A surface that mixes small hydrophobic side chains with tyrosines and charged groups poses a double problem. A binder must cover the nonpolar parts closely while giving polar groups a substitute for the water they lose. Here that surface is a mostly helical site on an antitoxin Xre/MbcA/ParS-like toxin-binding domain-containing protein from Pseudomonadota, and the binder is a 122-residue nanobody.

Target sequence: MTTVSGIKPQTTDRALLGKAVVNAGKAMGLTQADVAEIVGRNRSGLIRDGIGPSSKAGELALLLIRLYRSVYALVGGDEDAMQHWLNTENRYFSDVPRELVRSAEGLVRVLYYLDAMRGKI

Starting nanobody: QVQLQESGGGLVQAGGSLRLSCAASGSISSLDDMGWYRQAPGKEREFVATIEYGDITKYADSVKGRFTISRDNAKNTVYLQMNSLKPEDTAVYYCAVWLLTRLNGGGTPDYWGQGTQVTVSS

All structures and effects on binding are computed, and none has been tested experimentally. Numbering runs sequentially along each chain rather than following an antibody scheme. Every mutation is in the binder, and each variant is built from and compared with the current lead, initially the starting nanobody.

## Ser29Gly/Leu100Pro/Leu103Phe

Predicted affinity decreases with Ser29Gly/Leu100Pro/Leu103Phe. Glycine frees the backbone in the CDR1 loop, while proline restricts it in CDR3 and phenylalanine adds bulk nearby. Neither the starting nanobody nor this variant can be placed reliably on the target, so contacts cannot explain the loss.

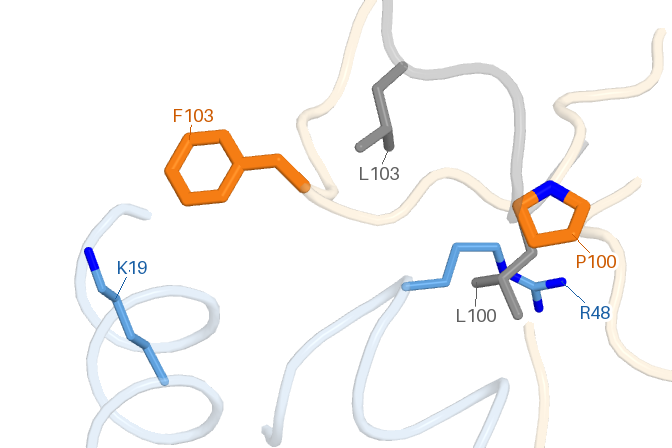
Leu100Pro and Leu103Phe near target Lys19 and Arg48, with the old binder overlaid on the new pose, old side chains gray, new ones orange and target residues blue. Here and below, any dashes link polar atoms that lie close in one sampled model; the description keeps to bonds found in a majority of the models.

## Thr108Gly

Thr108Gly leaves predicted binding essentially unchanged and is not kept. It removes a branched polar side chain from CDR3, and the binding geometry remains uncertain.

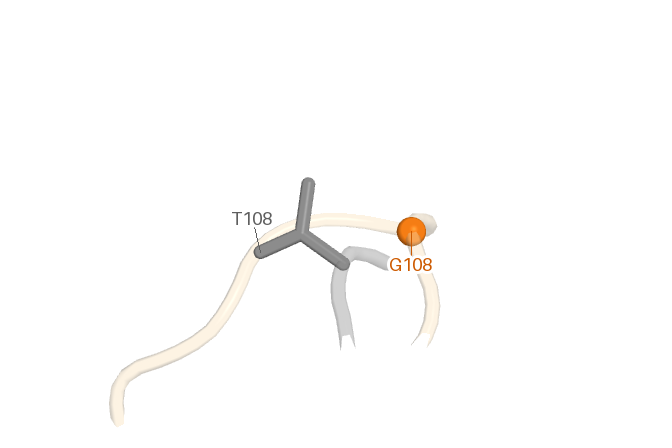
Thr108Gly, with no target residue near enough to draw.

## Leu100Val

With Leu100Val, predicted affinity stays about level, so leucine remains. Valine is shorter but still aliphatic, which suggests some tolerance within this class, although there is no dependable pose to inspect.

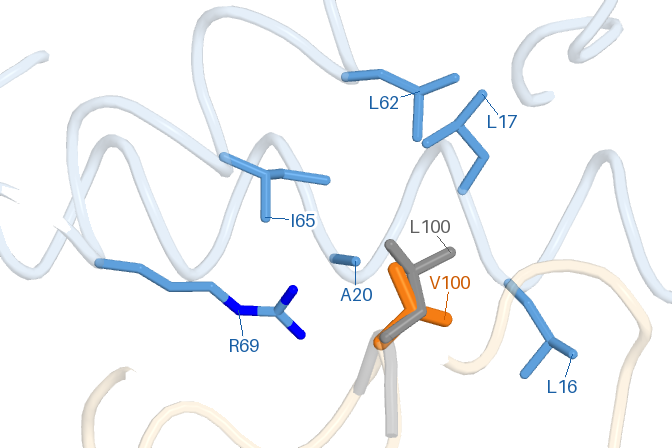
Leu100Val among target Leu16, Leu17, Ala20 and Ile65.

## Ser30Arg/Leu100Asp/Gly105Phe

Ser30Arg/Leu100Asp/Gly105Phe is expected to reduce affinity. CDR1 gains a positive charge, and CDR3 a negative charge and an aromatic ring. With the docking unresolved, the loss cannot be assigned to any one of them.

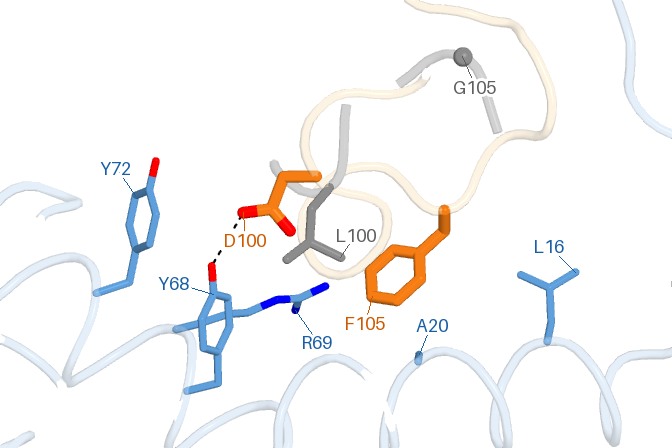
Leu100Asp and Gly105Phe overlaid near target Leu16, Tyr68, Arg69 and Tyr72.

## Leu99Ala/Leu100Pro/Thr101Val

The Leu99Ala/Leu100Pro/Thr101Val variant is predicted to bind more weakly. Proline removes a backbone hydrogen-bond donor and might distort CDR3, but it again comes with other mutations and no trustworthy pose.

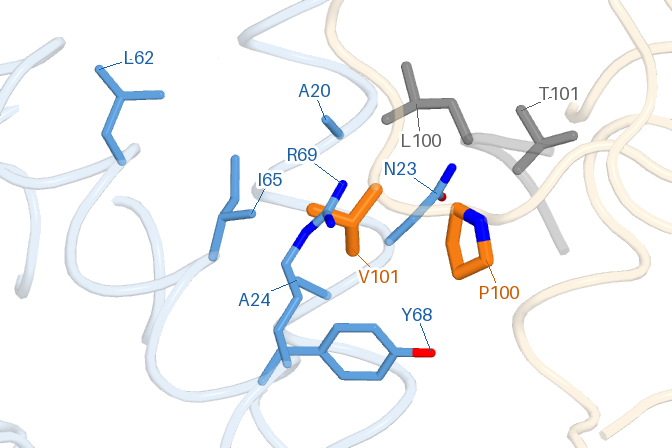
Leu100Pro and Thr101Val beside target Ala20, Asn23, Ile65 and Tyr68.

## Leu100Trp

Predicted binding is weaker with Leu100Trp. The contacts are uncertain, but since valine is tolerated, the large indole may simply be the wrong shape for this position. Hydrophobicity alone appears insufficient.

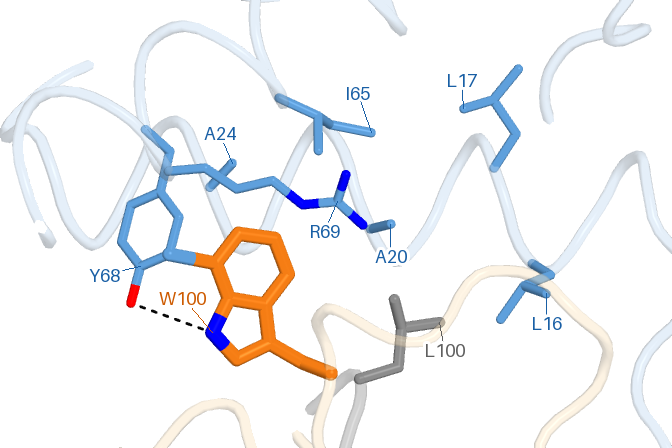
Leu100Trp with target Leu16, Ala20, Ile65 and Tyr68.

## Gly105Ser

Gly105Ser lowers predicted affinity. Glycine can adopt backbone angles that are costly for other residues, and CDR3 may need that freedom here, though no reliable complex is available to confirm it.

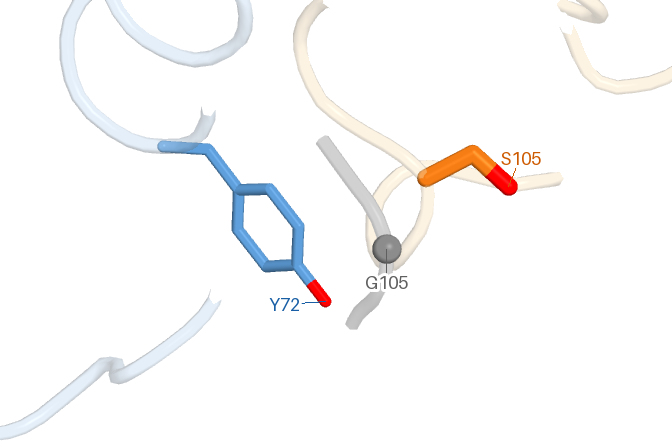
Gly105Ser near target Tyr72.

## Leu103Asn

For Leu103Asn, predicted binding is reduced. Asparagine is close to leucine in size but polar, so this CDR3 position may prefer hydrocarbon. Its target partners cannot be identified from either model.

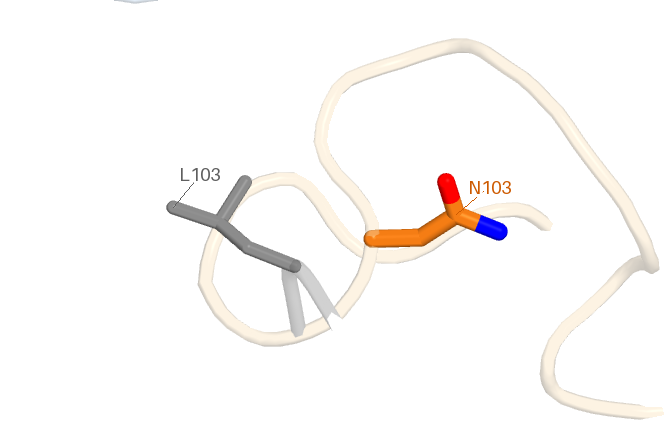
Leu103Asn in overlay, with no target residue within drawing range.

## Thr101Ser

Thr101Ser is expected to enhance affinity, and this variant becomes the current lead. The nanobody now has a well-defined modeled position. Ser101 only grazes target Leu16, so direct contact does not explain the gain; losing a methyl group may help CDR3 settle.

In this complex, binder Leu100 rests against target Leu16, Ala20 and Ile65, and binder Leu103 against target Asn23, Ala24 and Tyr68. In CDR1, Ser29 and Ser30 both hydrogen-bond to target Asp13.

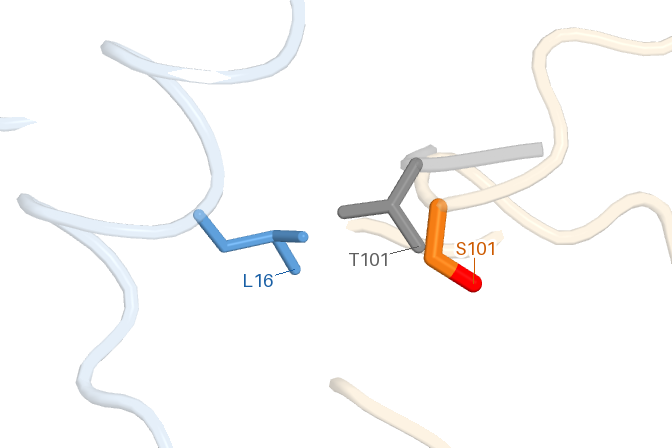
Thr101Ser beside target Leu16.

## Ser30Met/Leu100Lys/Gly107Arg

Predicted affinity decreases sharply with Ser30Met/Leu100Lys/Gly107Arg, and the docking becomes uncertain. Methionine lacks the hydroxyl that bonds to target Asp13, lysine brings charge to a nonpolar patch, and arginine replaces a glycine that skims target Arg118, risking repulsion. Any of these could contribute.

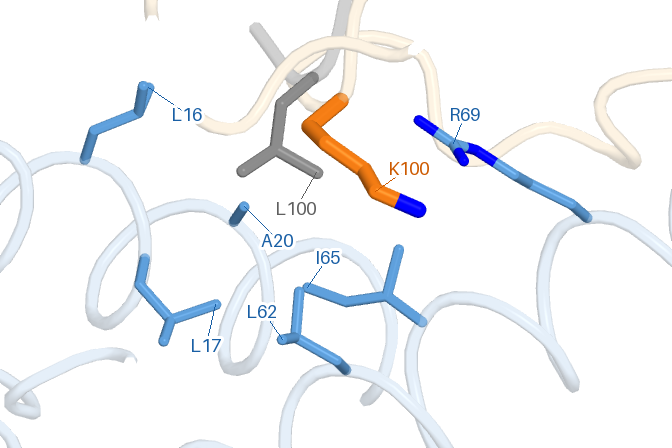
Leu100Lys laid onto the earlier pose, near target Leu16, Ala20 and Ile65.

## Leu100Asn

Leu100Asn alone is predicted to bind far more weakly, and the defined pose disappears. Target Leu16, Ala20 and Ile65, which contact the leucine, have no side-chain hydrogen bonds to offer an amide. The likely cost is stripping water from a polar group without compensation.

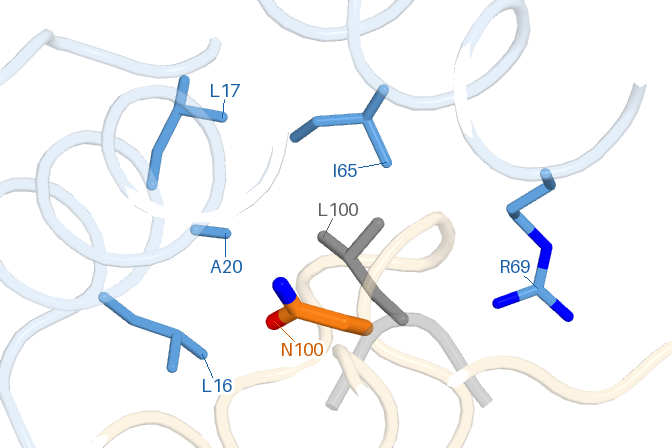
Leu100Asn with target Leu16, Leu17, Ala20 and Ile65.

## Leu103Phe

Leu103Phe weakens predicted binding. Leucine fits against target Asn23, Ala24 and Tyr68, whereas the phenylalanine variant has no dependable placement. Taken with Leu103Asn, this suggests a need for a nonpolar side chain more compact than an aromatic ring.

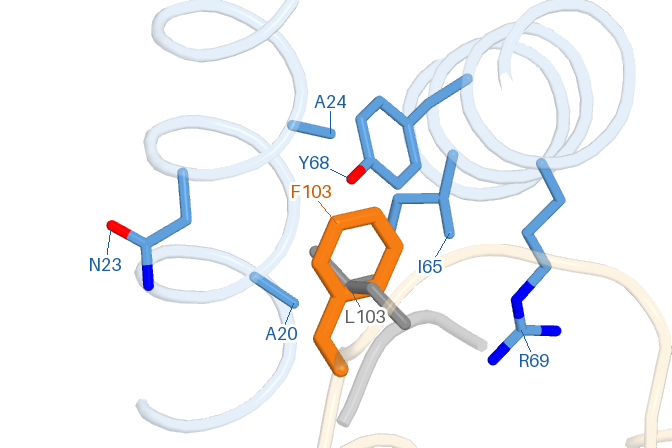
Leu103Phe near target Asn23, Ala24 and Tyr68.

## Ser29Arg/Leu100Ile/Leu103Ile

Predicted affinity increases with Ser29Arg/Leu100Ile/Leu103Ile, and all three mutations are carried forward. Arg29 replaces serine's hydrogen bond to target Asp13 with a salt bridge, bonds to the backbone of target Thr11 and lies against target Leu16. Ile100 keeps target Leu16 and Ala20 but loses Ile65. Ile103 retains leucine's partners, adds target Ala20 and makes a backbone hydrogen bond to target Tyr68.

The pose also shifts. Binder Lys58, Trp98 and Asn104 now meet target Asp115, Arg69 and Asn23, respectively, while binder Ser30 and Leu31 lose their respective contacts with target Asp13 and Leu16. The salt bridge and reshaped packing are both plausible contributors, but no single mutation can take the credit.

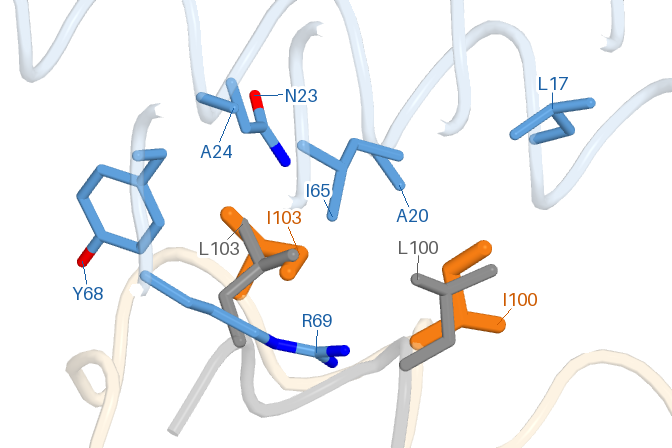
Leu100Ile and Leu103Ile among target Ala20, Asn23, Ala24, Ile65 and Tyr68.

## Thr108Gly in a different background

On the current lead, Thr108Gly is predicted to bind much more tightly, and it is kept. Both threonine and glycine only brush target Tyr72, so the effect is probably indirect. Binder Asp61 gains a backbone-to-backbone hydrogen bond with target Gly119, and the backbone bond to target Tyr68 passes from binder Ile103 to Gly107.

Glycine may let CDR3 relax into a better fit. The same mutation is neutral in the starting nanobody, so its value depends on the surrounding sequence.

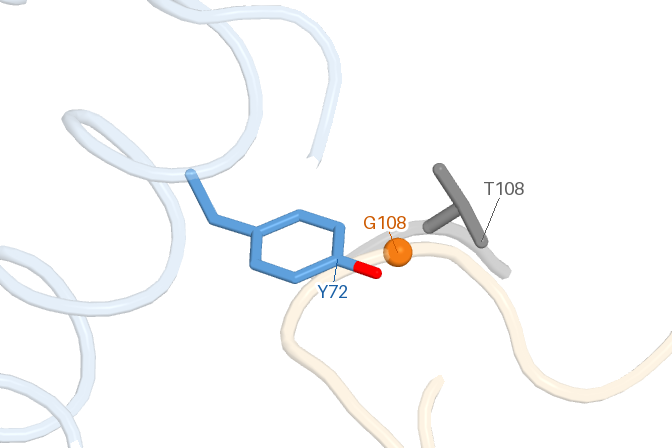
Thr108Gly beside target Tyr72.

## Asn104His

Predicted binding is about the same with Asn104His, which is not adopted. Histidine touches target Asn23 more lightly than asparagine does, and binder Ile103 loses its packing there too. Close contact with Asn23 therefore seems to contribute little.

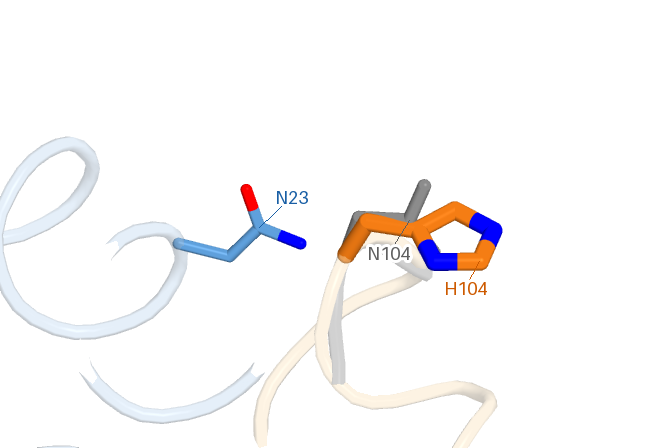
Asn104His next to target Asn23.

## Leu31Tyr/Tyr59His/Ile100Ser

Leu31Tyr/Tyr59His/Ile100Ser is expected to reduce affinity greatly, and it leaves no reliable pose. In the current lead, Leu31 lies against target Asp13 and Pro53, Tyr59 of CDR2 just reaches target Gly119, and Ile100 covers target Leu16 and Ala20. A polar residue at position 100 recalls Leu100Asn, although the other mutations may share responsibility.

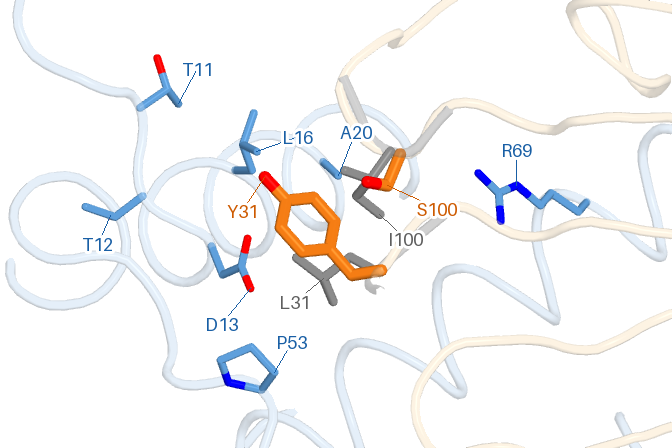
Leu31Tyr and Ile100Ser laid onto the earlier pose, near target Asp13, Leu16, Ala20 and Pro53.

## Asp33Gln

Predicted binding is far weaker with Asp33Gln. This CDR1 aspartate forms a salt bridge with target Arg69, which the longer, neutral glutamine cannot reproduce. The variant no longer docks convincingly, suggesting that the charge pair anchors the interface.

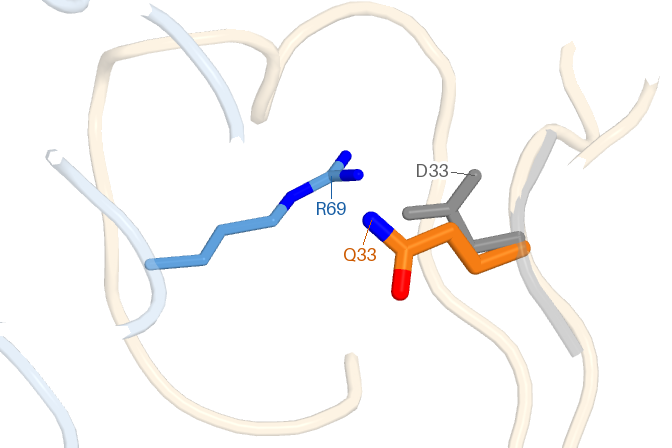
Asp33Gln laid onto the earlier pose, beside target Arg69.

## Gly106Leu

With Gly106Leu, predicted affinity decreases. The glycine lightly touches target Tyr68 and Tyr72. In the variant, the backbones of binder Leu106 and Gly105 hydrogen-bond to target Tyr68, and that of binder Ile103 to target Asn23. These added bonds do not explain the loss; strain from replacing a loop glycine may outweigh them.

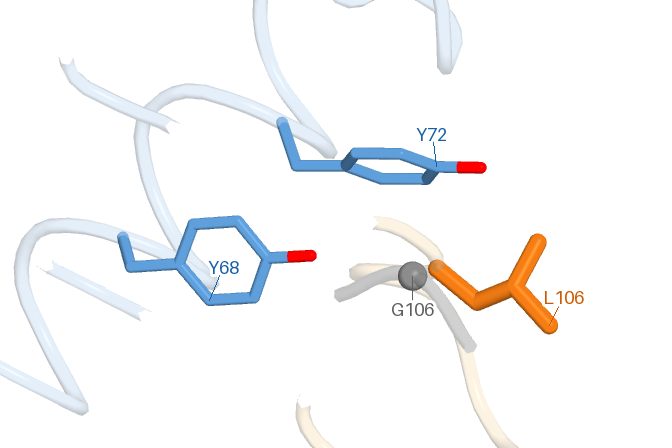
Gly106Leu near target Tyr68 and Tyr72.

## The resulting design and the target's preferences

The best design overall carries Ser29Arg/Leu100Ile/Thr101Ser/Leu103Ile/Thr108Gly. It has a confidently modeled interface and is predicted to bind far more tightly than the starting nanobody.

Final sequence: QVQLQESGGGLVQAGGSLRLSCAASGSIRSLDDMGWYRQAPGKEREFVATIEYGDITKYADSVKGRFTISRDNAKNTVYLQMNSLKPEDTAVYYCAVWLISRINGGGGPDYWGQGTQVTVSS

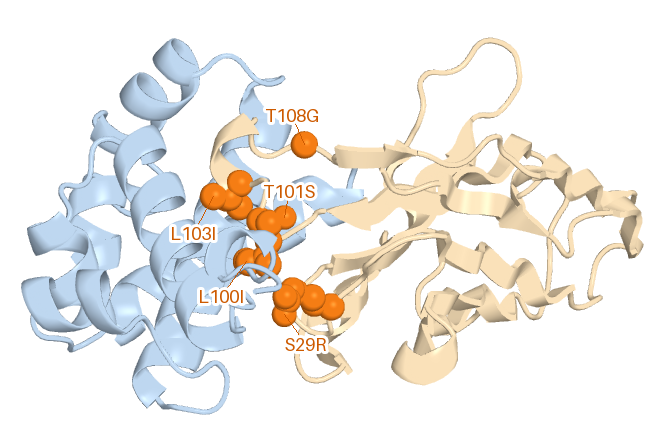
The final complex, with the target pale blue, the binder pale orange and side chains that differ from the start as orange spheres.

The predictions favor compact aliphatic side chains at binder positions 100 and 103, covering target Leu16, Ala20, Ala24 and Tyr68. Around them they favor complementary charges, most clearly binder Asp33 opposite target Arg69. Binder Arg29, Glu52 and Lys58 also pair with target Asp13, Arg66 and Asp115, respectively, although none is tested alone and Lys58 sits near the like charge of target Arg66.

Aromatic binder residues, never varied here, complete the modeled interface. Tyr53 meets target Pro53, Ser54 and Leu62, Trp98 lies against target Arg69, and framework residues Tyr37 and Phe47 engage target Arg118.

Elsewhere in CDR3, the predictions favor small residues, with serine at 101 and glycine at 105, 106 and 108, probably because they let the loop fit the helices. They argue against polar or aromatic side chains at 100 and 103, against removing the charge at 33, and against replacing these glycines, even when the model gains hydrogen bonds.